# Mutating an antibody Fv against a Xanthomonas dehydratase

Our target, from a Xanthomonas dehydratase, has this sequence: MVPGVVVLDHVLQAVEAAHGPRAAMRLPQVKFVQPLLPGQTASVTLDGAGPRWRFRVQRADDLLVSGELVAEAAP

Our starting antibody Fv is: VH: EVQLQQSGAEVVRSGASVKLSCTASGFTYKSPAIHWVKQRPEKGLEWIGWIIHNVLLAYVPKFQGKATMTADTSSNTAYLQLSSLTSEDTAVYYCNAVLVEKGKYFEYWGQGTLVTVSA VL: DIVMTQSQKFMSTSVGDRVSITCKASQNIYDSLAWYQQKPGQSPKLMIYSAYGKATGVPDRFTGSGSGTDFTLTISNMQSEDLADYFCQQLVFNPYTFGAGTKLELK

The site includes a target helix running through His10 to His19, the loop after it, a strand through Ala42 to Val44, and a loop at Gly48 and Ala49. Antibody residues carry VH or VL, unmarked residues are the target's, and numbering is sequential along each chain.

Every structure and verdict here comes from prediction, with no affinity measured.

## VH p.Val55Gly and VH p.Tyr105Arg

We begin in two loops. VH Val55, in CDR-H2, rests against His10 and pairs its backbone with Ala42. VH Tyr105, in CDR-H3, covers Gly20 and Pro21 and hydrogen-bonds to the Ala17 backbone.

By the score, this mutant is inferior to the start. It has no reliable pose, so we can only suspect lost packing at either position.

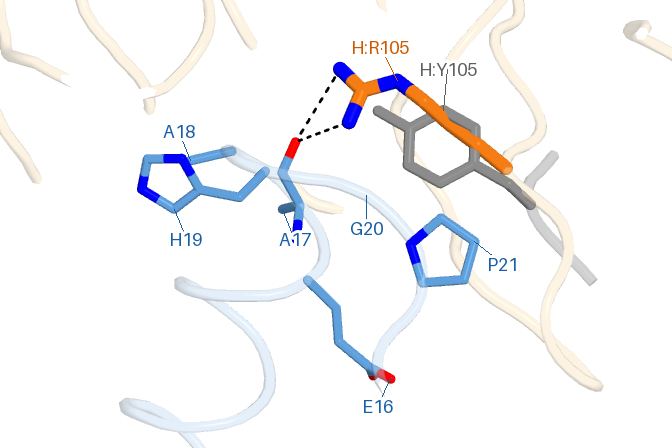
VH p.Tyr105Arg beside target Glu16 to Pro21, with the old side chain gray, the new one orange and target residues blue. Each close-up shows one of several predicted models, with close polar atoms joined by dashes; the text follows the consensus of the predictions, so the two can differ.

## VH p.Leu57Thr

VH Leu57, also in CDR-H2, lies against Thr41 and Ser43, and its backbone pairs with Ala42 and Val44 like a strand in a sheet.

Threonine proves inferior. The placement is uncertain, but a shorter, more polar side chain may cover the strand less well.

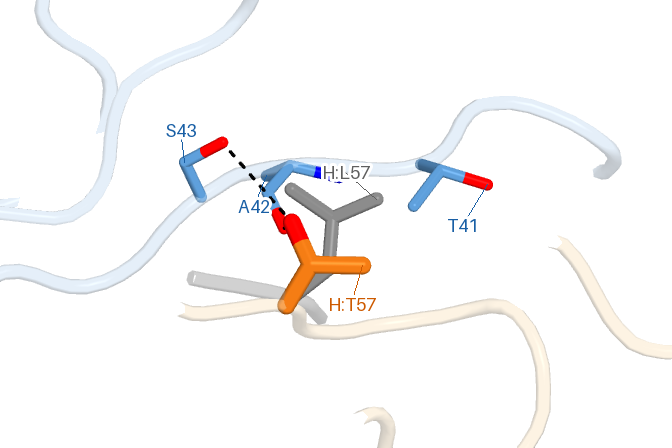
VH p.Leu57Thr with target Thr41, Ala42 and Ser43.

## VH p.His53Arg and VH p.Val55Ile

Both VH His53 and VH Val55 lean on His10, and the valine also makes that backbone link to Ala42.

This mutant is far superior by the score and becomes the best design so far. The new residues keep the same partners. Larger side chains may enclose His10 more fully, though we cannot divide the credit. We carry both forward.

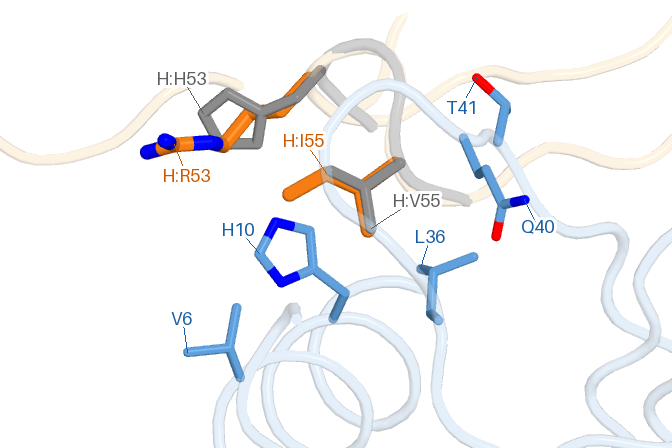
VH p.Val55Ile and VH p.His53Arg with target Val6, His10, Leu36, Gln40 and Thr41.

## VL p.Tyr30Leu and VL p.Leu91Phe

Now to the light chain. VL Tyr30, in CDR-L1, sits against Ala49, while VL Leu91, in CDR-L3, only grazes Ala18 and His19 in this design.

The result is far inferior to the best design so far. The phenylalanine meets Ala18 and VL Phe93 gains Leu46, but the new leucine leaves Ala49 and just brushes Pro51. Either the lost tyrosine or the added bulk could be responsible.

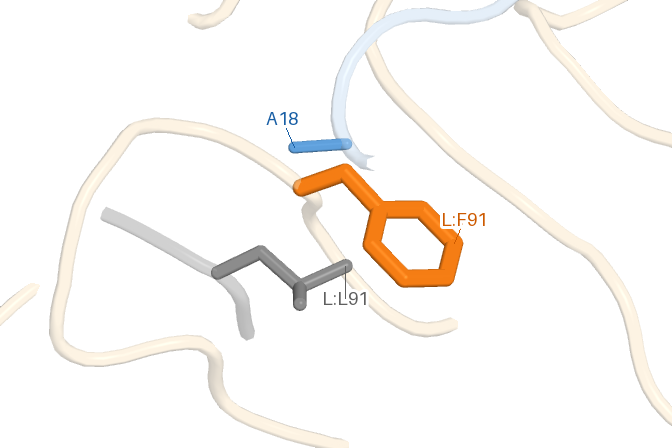
VL p.Leu91Phe with target Ala18.

## VH p.Leu57Thr alongside VH Arg53 and VH Ile55

We revisit VH Leu57, still lying across Thr41 and Ser43, with its neighbors changed.

The score again rates threonine inferior. It keeps the backbone pairing and Thr41, and adds hydrogen bonds to Ser43 and the Ala42 backbone. These apparently do not replace leucine's packing on Ser43, perhaps because water already satisfies those polar groups.

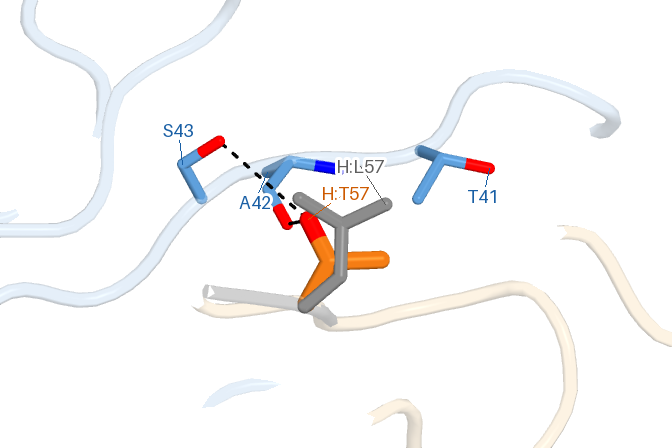
VH p.Leu57Thr beside target Thr41, Ala42 and Ser43.

## VH p.Leu57Met and VH p.Leu99Met

Here the leucine on the strand changes together with VH Leu99, a CDR-H3 residue with no consistent target contact.

The double mutant comes out inferior. VH Met57 retains Thr41 and the backbone pairing but loses Ser43, while VH Met99 finds no steady partner. Leucine's branched shape may suit the strand better, although the second mutation could matter indirectly.

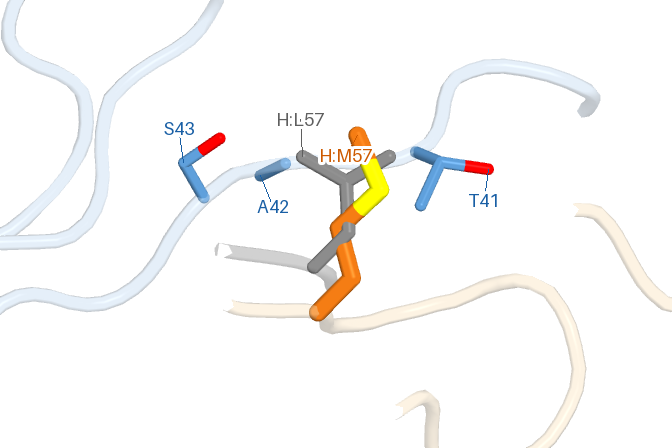
VH p.Leu57Met with target Thr41, Ala42 and Ser43.

## VH p.Ile52Arg and VH p.Tyr105Arg

VH Ile52, in CDR-H2, nestles against His10, Gln13 and Ala14. VH Tyr105 spans Ala17, Gly20 and Pro21.

Two arginines give an inferior mutant. VH Arg52 hydrogen-bonds to His10 and Gln13 but leaves Ala14, and VH Arg105 keeps only the Ala17 backbone bond. VL Asp31 gains a salt bridge to Arg22, while VH Ser31 and VL Ser50 lose their hydrogen bonds. The new polar contacts seem a poor exchange.

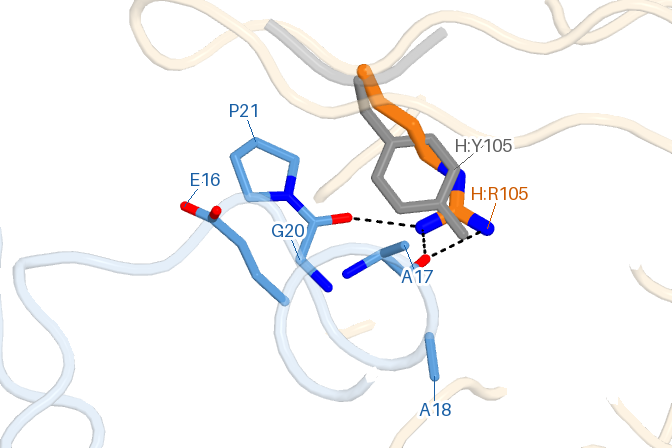
VH p.Tyr105Arg with target Glu16, Ala17, Ala18, Gly20 and Pro21.

## VH p.Ile55Glu and VH p.Leu57Arg

VH Ile55 and VH Leu57 both pair with the strand, their side chains covering His10, Thr41 and Ser43.

With charges here, the design is far inferior, and no trustworthy pose emerges. The cost of pulling charged groups out of water is a plausible reason.

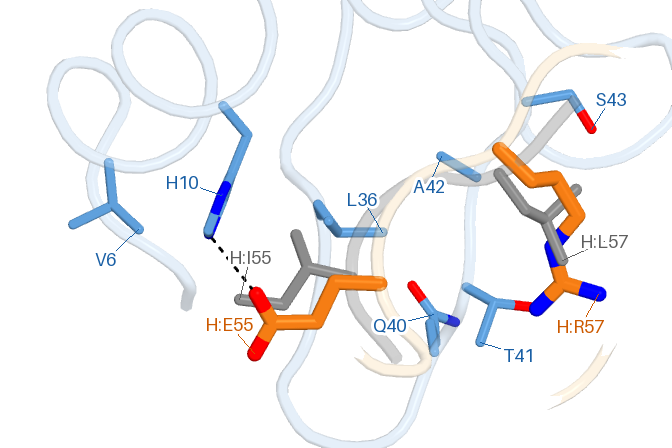
VH p.Ile55Glu and VH p.Leu57Arg with target Val6, His10, Leu36 and Gln40 to Ser43.

## VH p.Pro32Lys and VL p.Ser32Asn

These residues sit in each chain's first CDR. VH Pro32 skims Gln13, and VL Ser32 skims His19 and Ala49.

The score marks this mutant far inferior, and its placement is unresolved. Such faint contacts do not explain that, although proline may be shaping its loop.

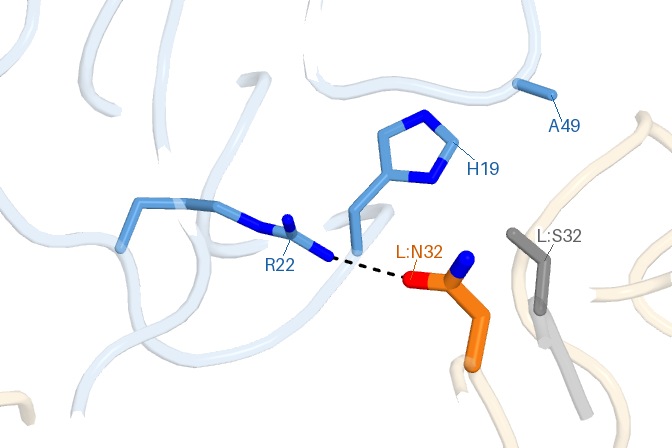
VL p.Ser32Asn with target His19, Arg22 and Ala49.

## VL p.Val92Tyr

VL Val92, in CDR-L3, rests on Ala49.

Tyrosine is inferior by the score. It touches the same alanine, so the contacts leave the reason open; the ring finds no additional partner.

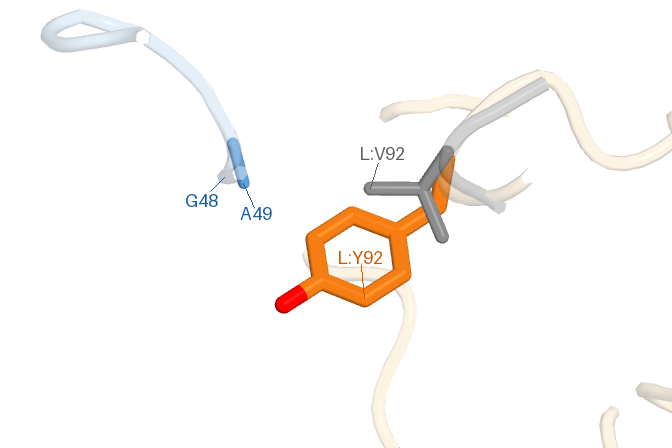
VL p.Val92Tyr with target Gly48 and Ala49.

## VL p.Tyr96Leu

Further along that loop, VL Tyr96 has no steady target contact in the best design so far.

We get an inferior mutant. Leucine reaches Ala18 and VL Phe93 picks up Ala49, but VL Tyr30 loses Ala49 and VL Ser50 loses its bond to the His19 backbone. The tyrosine may help position the surrounding loops.

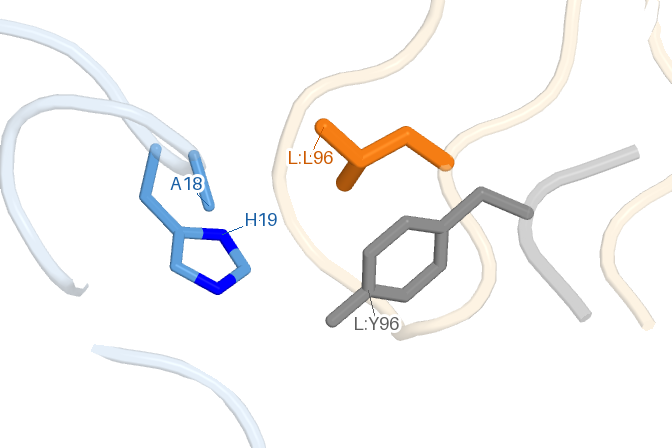
VL p.Tyr96Leu with target Ala18 and His19.

## VH p.Ile55Gly

This mutation strips the side chain from VH Ile55, which contacts His10 and pairs with Ala42.

On its own, glycine is far inferior and leaves no dependable pose. It can still make backbone hydrogen bonds, so the likely problem is lost packing or a floppier loop.

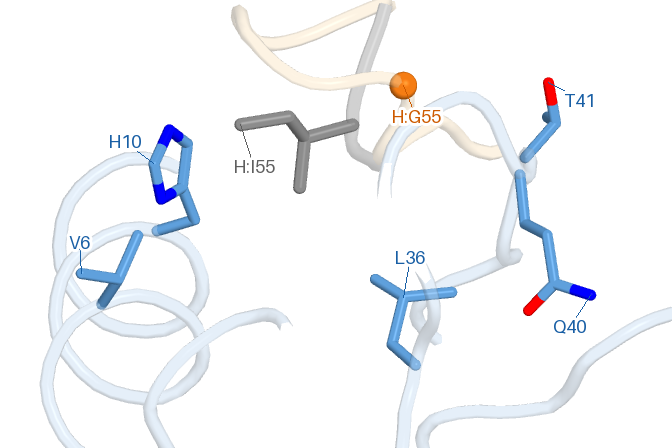
VH p.Ile55Gly with target Val6, His10, Leu36, Gln40 and Thr41.

## VH p.Ile52Met and VH p.Leu56Ala

VH Ile52 lies along the helix at His10, Gln13 and Ala14. VH Leu56 reaches between helix and strand, touching His10, Val11, Ala42 and Val44.

Together, the mutations are far inferior by the score, and the mutant cannot be placed with confidence. Alanine probably leaves a hydrophobic groove unfilled, but methionine may share the blame.

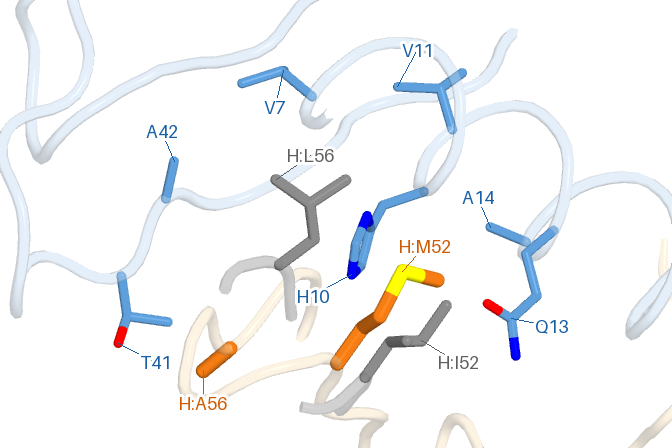
VH p.Leu56Ala and VH p.Ile52Met, laid onto the earlier design's pose, with target Val7, His10, Val11, Gln13, Ala14, Thr41 and Ala42.

## VH p.Val100Lys

VH Val100, in CDR-H3, sits against Glu16 and Pro21.

Lysine turns out far inferior. It forms a salt bridge with Glu16, and others appear from VH Lys30 to Asp9 and VL Asp31 to Arg22, which VL Ser32 also hydrogen-bonds. But the Pro21 contact goes, and VH Arg53 leaves His10. Exposed salt bridges may repay little of that lost packing.

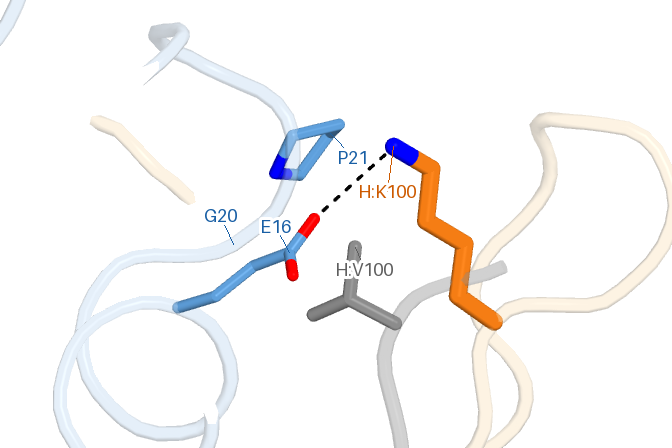
VH p.Val100Lys with target Glu16, Gly20 and Pro21.

## VL p.Leu91Arg

We return to VL Leu91 and its faint contact with Ala18 and His19.

Arginine is far superior by the score, and we keep it in the best design so far. It settles against Ala18, and its backbone hydrogen-bonds to His19. No salt bridge appears, so its long, flexible side chain may simply seat the loop better at the helix end.

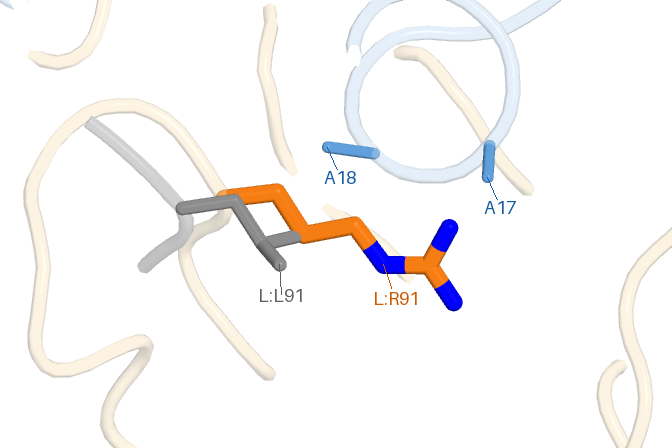
VL p.Leu91Arg with target Ala17 and Ala18.

## VH p.Pro32Arg and VH p.Arg53Leu

VH Pro32 brushes Gln13, while VH Arg53 leans on His10.

This pair is far inferior to the best design so far. VH Arg32 only skims Gln13, and VH Leu53 hardly reaches His10. VH Ile52 loses Gln13, VH Tyr105 its packing on Ala17, and VL Tyr49 loses Gly20. That spread suggests a shifted fit, which either mutation could cause.

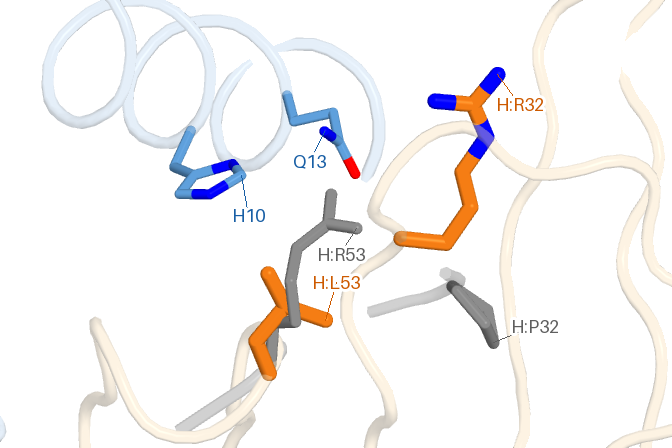
VH p.Pro32Arg and VH p.Arg53Leu with target His10 and Gln13.

## VH p.Leu57Thr and VH p.Ala58Leu

VH Leu57 covers Thr41 and Ser43, and its neighbor VH Ala58 grazes Val44.

The score finds this combination inferior. Threonine keeps the pairing and adds a bond to the Ala42 backbone but loses the packing, while VH Leu58 still only grazes Val44. His19 trades its hydrogen bond with VL Arg91 for one with VL Ser32. Poorer coverage of the strand is again a likely cost.

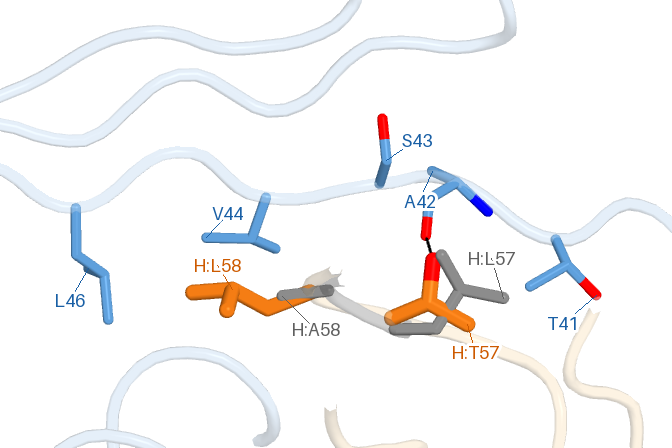
VH p.Leu57Thr and VH p.Ala58Leu with target Thr41 to Val44 and Leu46.

## VH p.Tyr105Gln and VL p.Val92Ile

VH Tyr105 bonds to the Ala17 backbone and covers Ala17, Gly20 and Pro21. VL Val92 touches Ala49.

This mutant is about level by the score, so we keep the existing design. Glutamine retains only Pro21, and isoleucine stays on Ala49. VL Tyr49 loses Gly20, and VL Ser50 its His19 bond. Those contacts may be dispensable, or isoleucine may compensate.

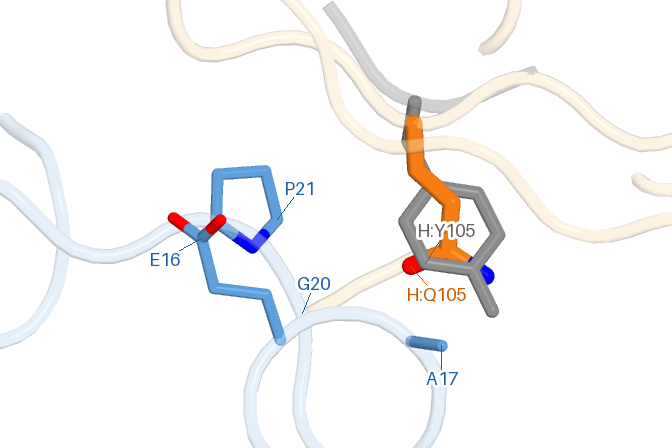
VH p.Tyr105Gln with target Glu16, Ala17, Gly20 and Pro21.

## What the predictions favor

The best design overall carries VH p.His53Arg, VH p.Val55Ile and VL p.Leu91Arg. It is far superior to the start by the score, with a confidently predicted interface.

Its sequence is: VH: EVQLQQSGAEVVRSGASVKLSCTASGFTYKSPAIHWVKQRPEKGLEWIGWIIRNILLAYVPKFQGKATMTADTSSNTAYLQLSSLTSEDTAVYYCNAVLVEKGKYFEYWGQGTLVTVSA VL: DIVMTQSQKFMSTSVGDRVSITCKASQNIYDSLAWYQQKPGQSPKLMIYSAYGKATGVPDRFTGSGSGTDFTLTISNMQSEDLADYFCQQRVFNPYTFGAGTKLELK

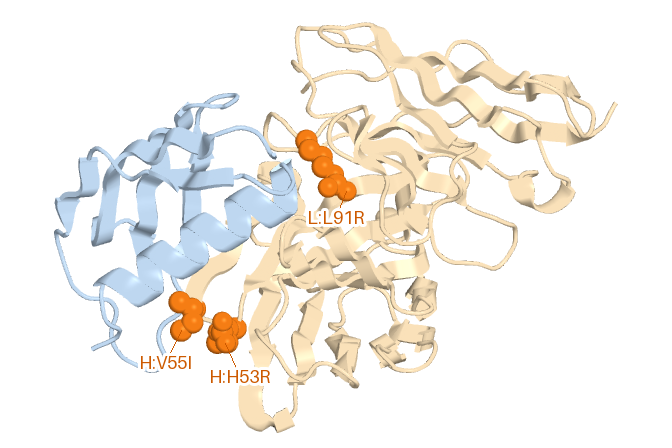
The final complex, target pale blue and binder pale orange, with side chains that differ from the start as orange spheres.

So what does this target want? The predictions favor a CDR-H2 that pairs its backbone with Ala42 and Val44 and presents branched hydrophobic side chains: VH Ile52 on the helix, VH Ile55 on His10, VH Leu56 in the groove and VH Leu57 across the strand. VH Arg53 accompanies them at His10, though its own contribution is not isolated.

Toward the helix end, they favor nonpolar VH Val100 against Pro21, long VL Arg91 against Ala18, and keeping VL Tyr96. At Ala49, a compact branched residue at VL 92 seems sufficient.

They argue against glycine at VH 55, threonine at VH 57 and lysine at VH 100. Replacing VH Pro32 also looks risky, though it only changes alongside other mutations. Above all, avoid trading snug nonpolar packing for extra hydrogen bonds or salt bridges.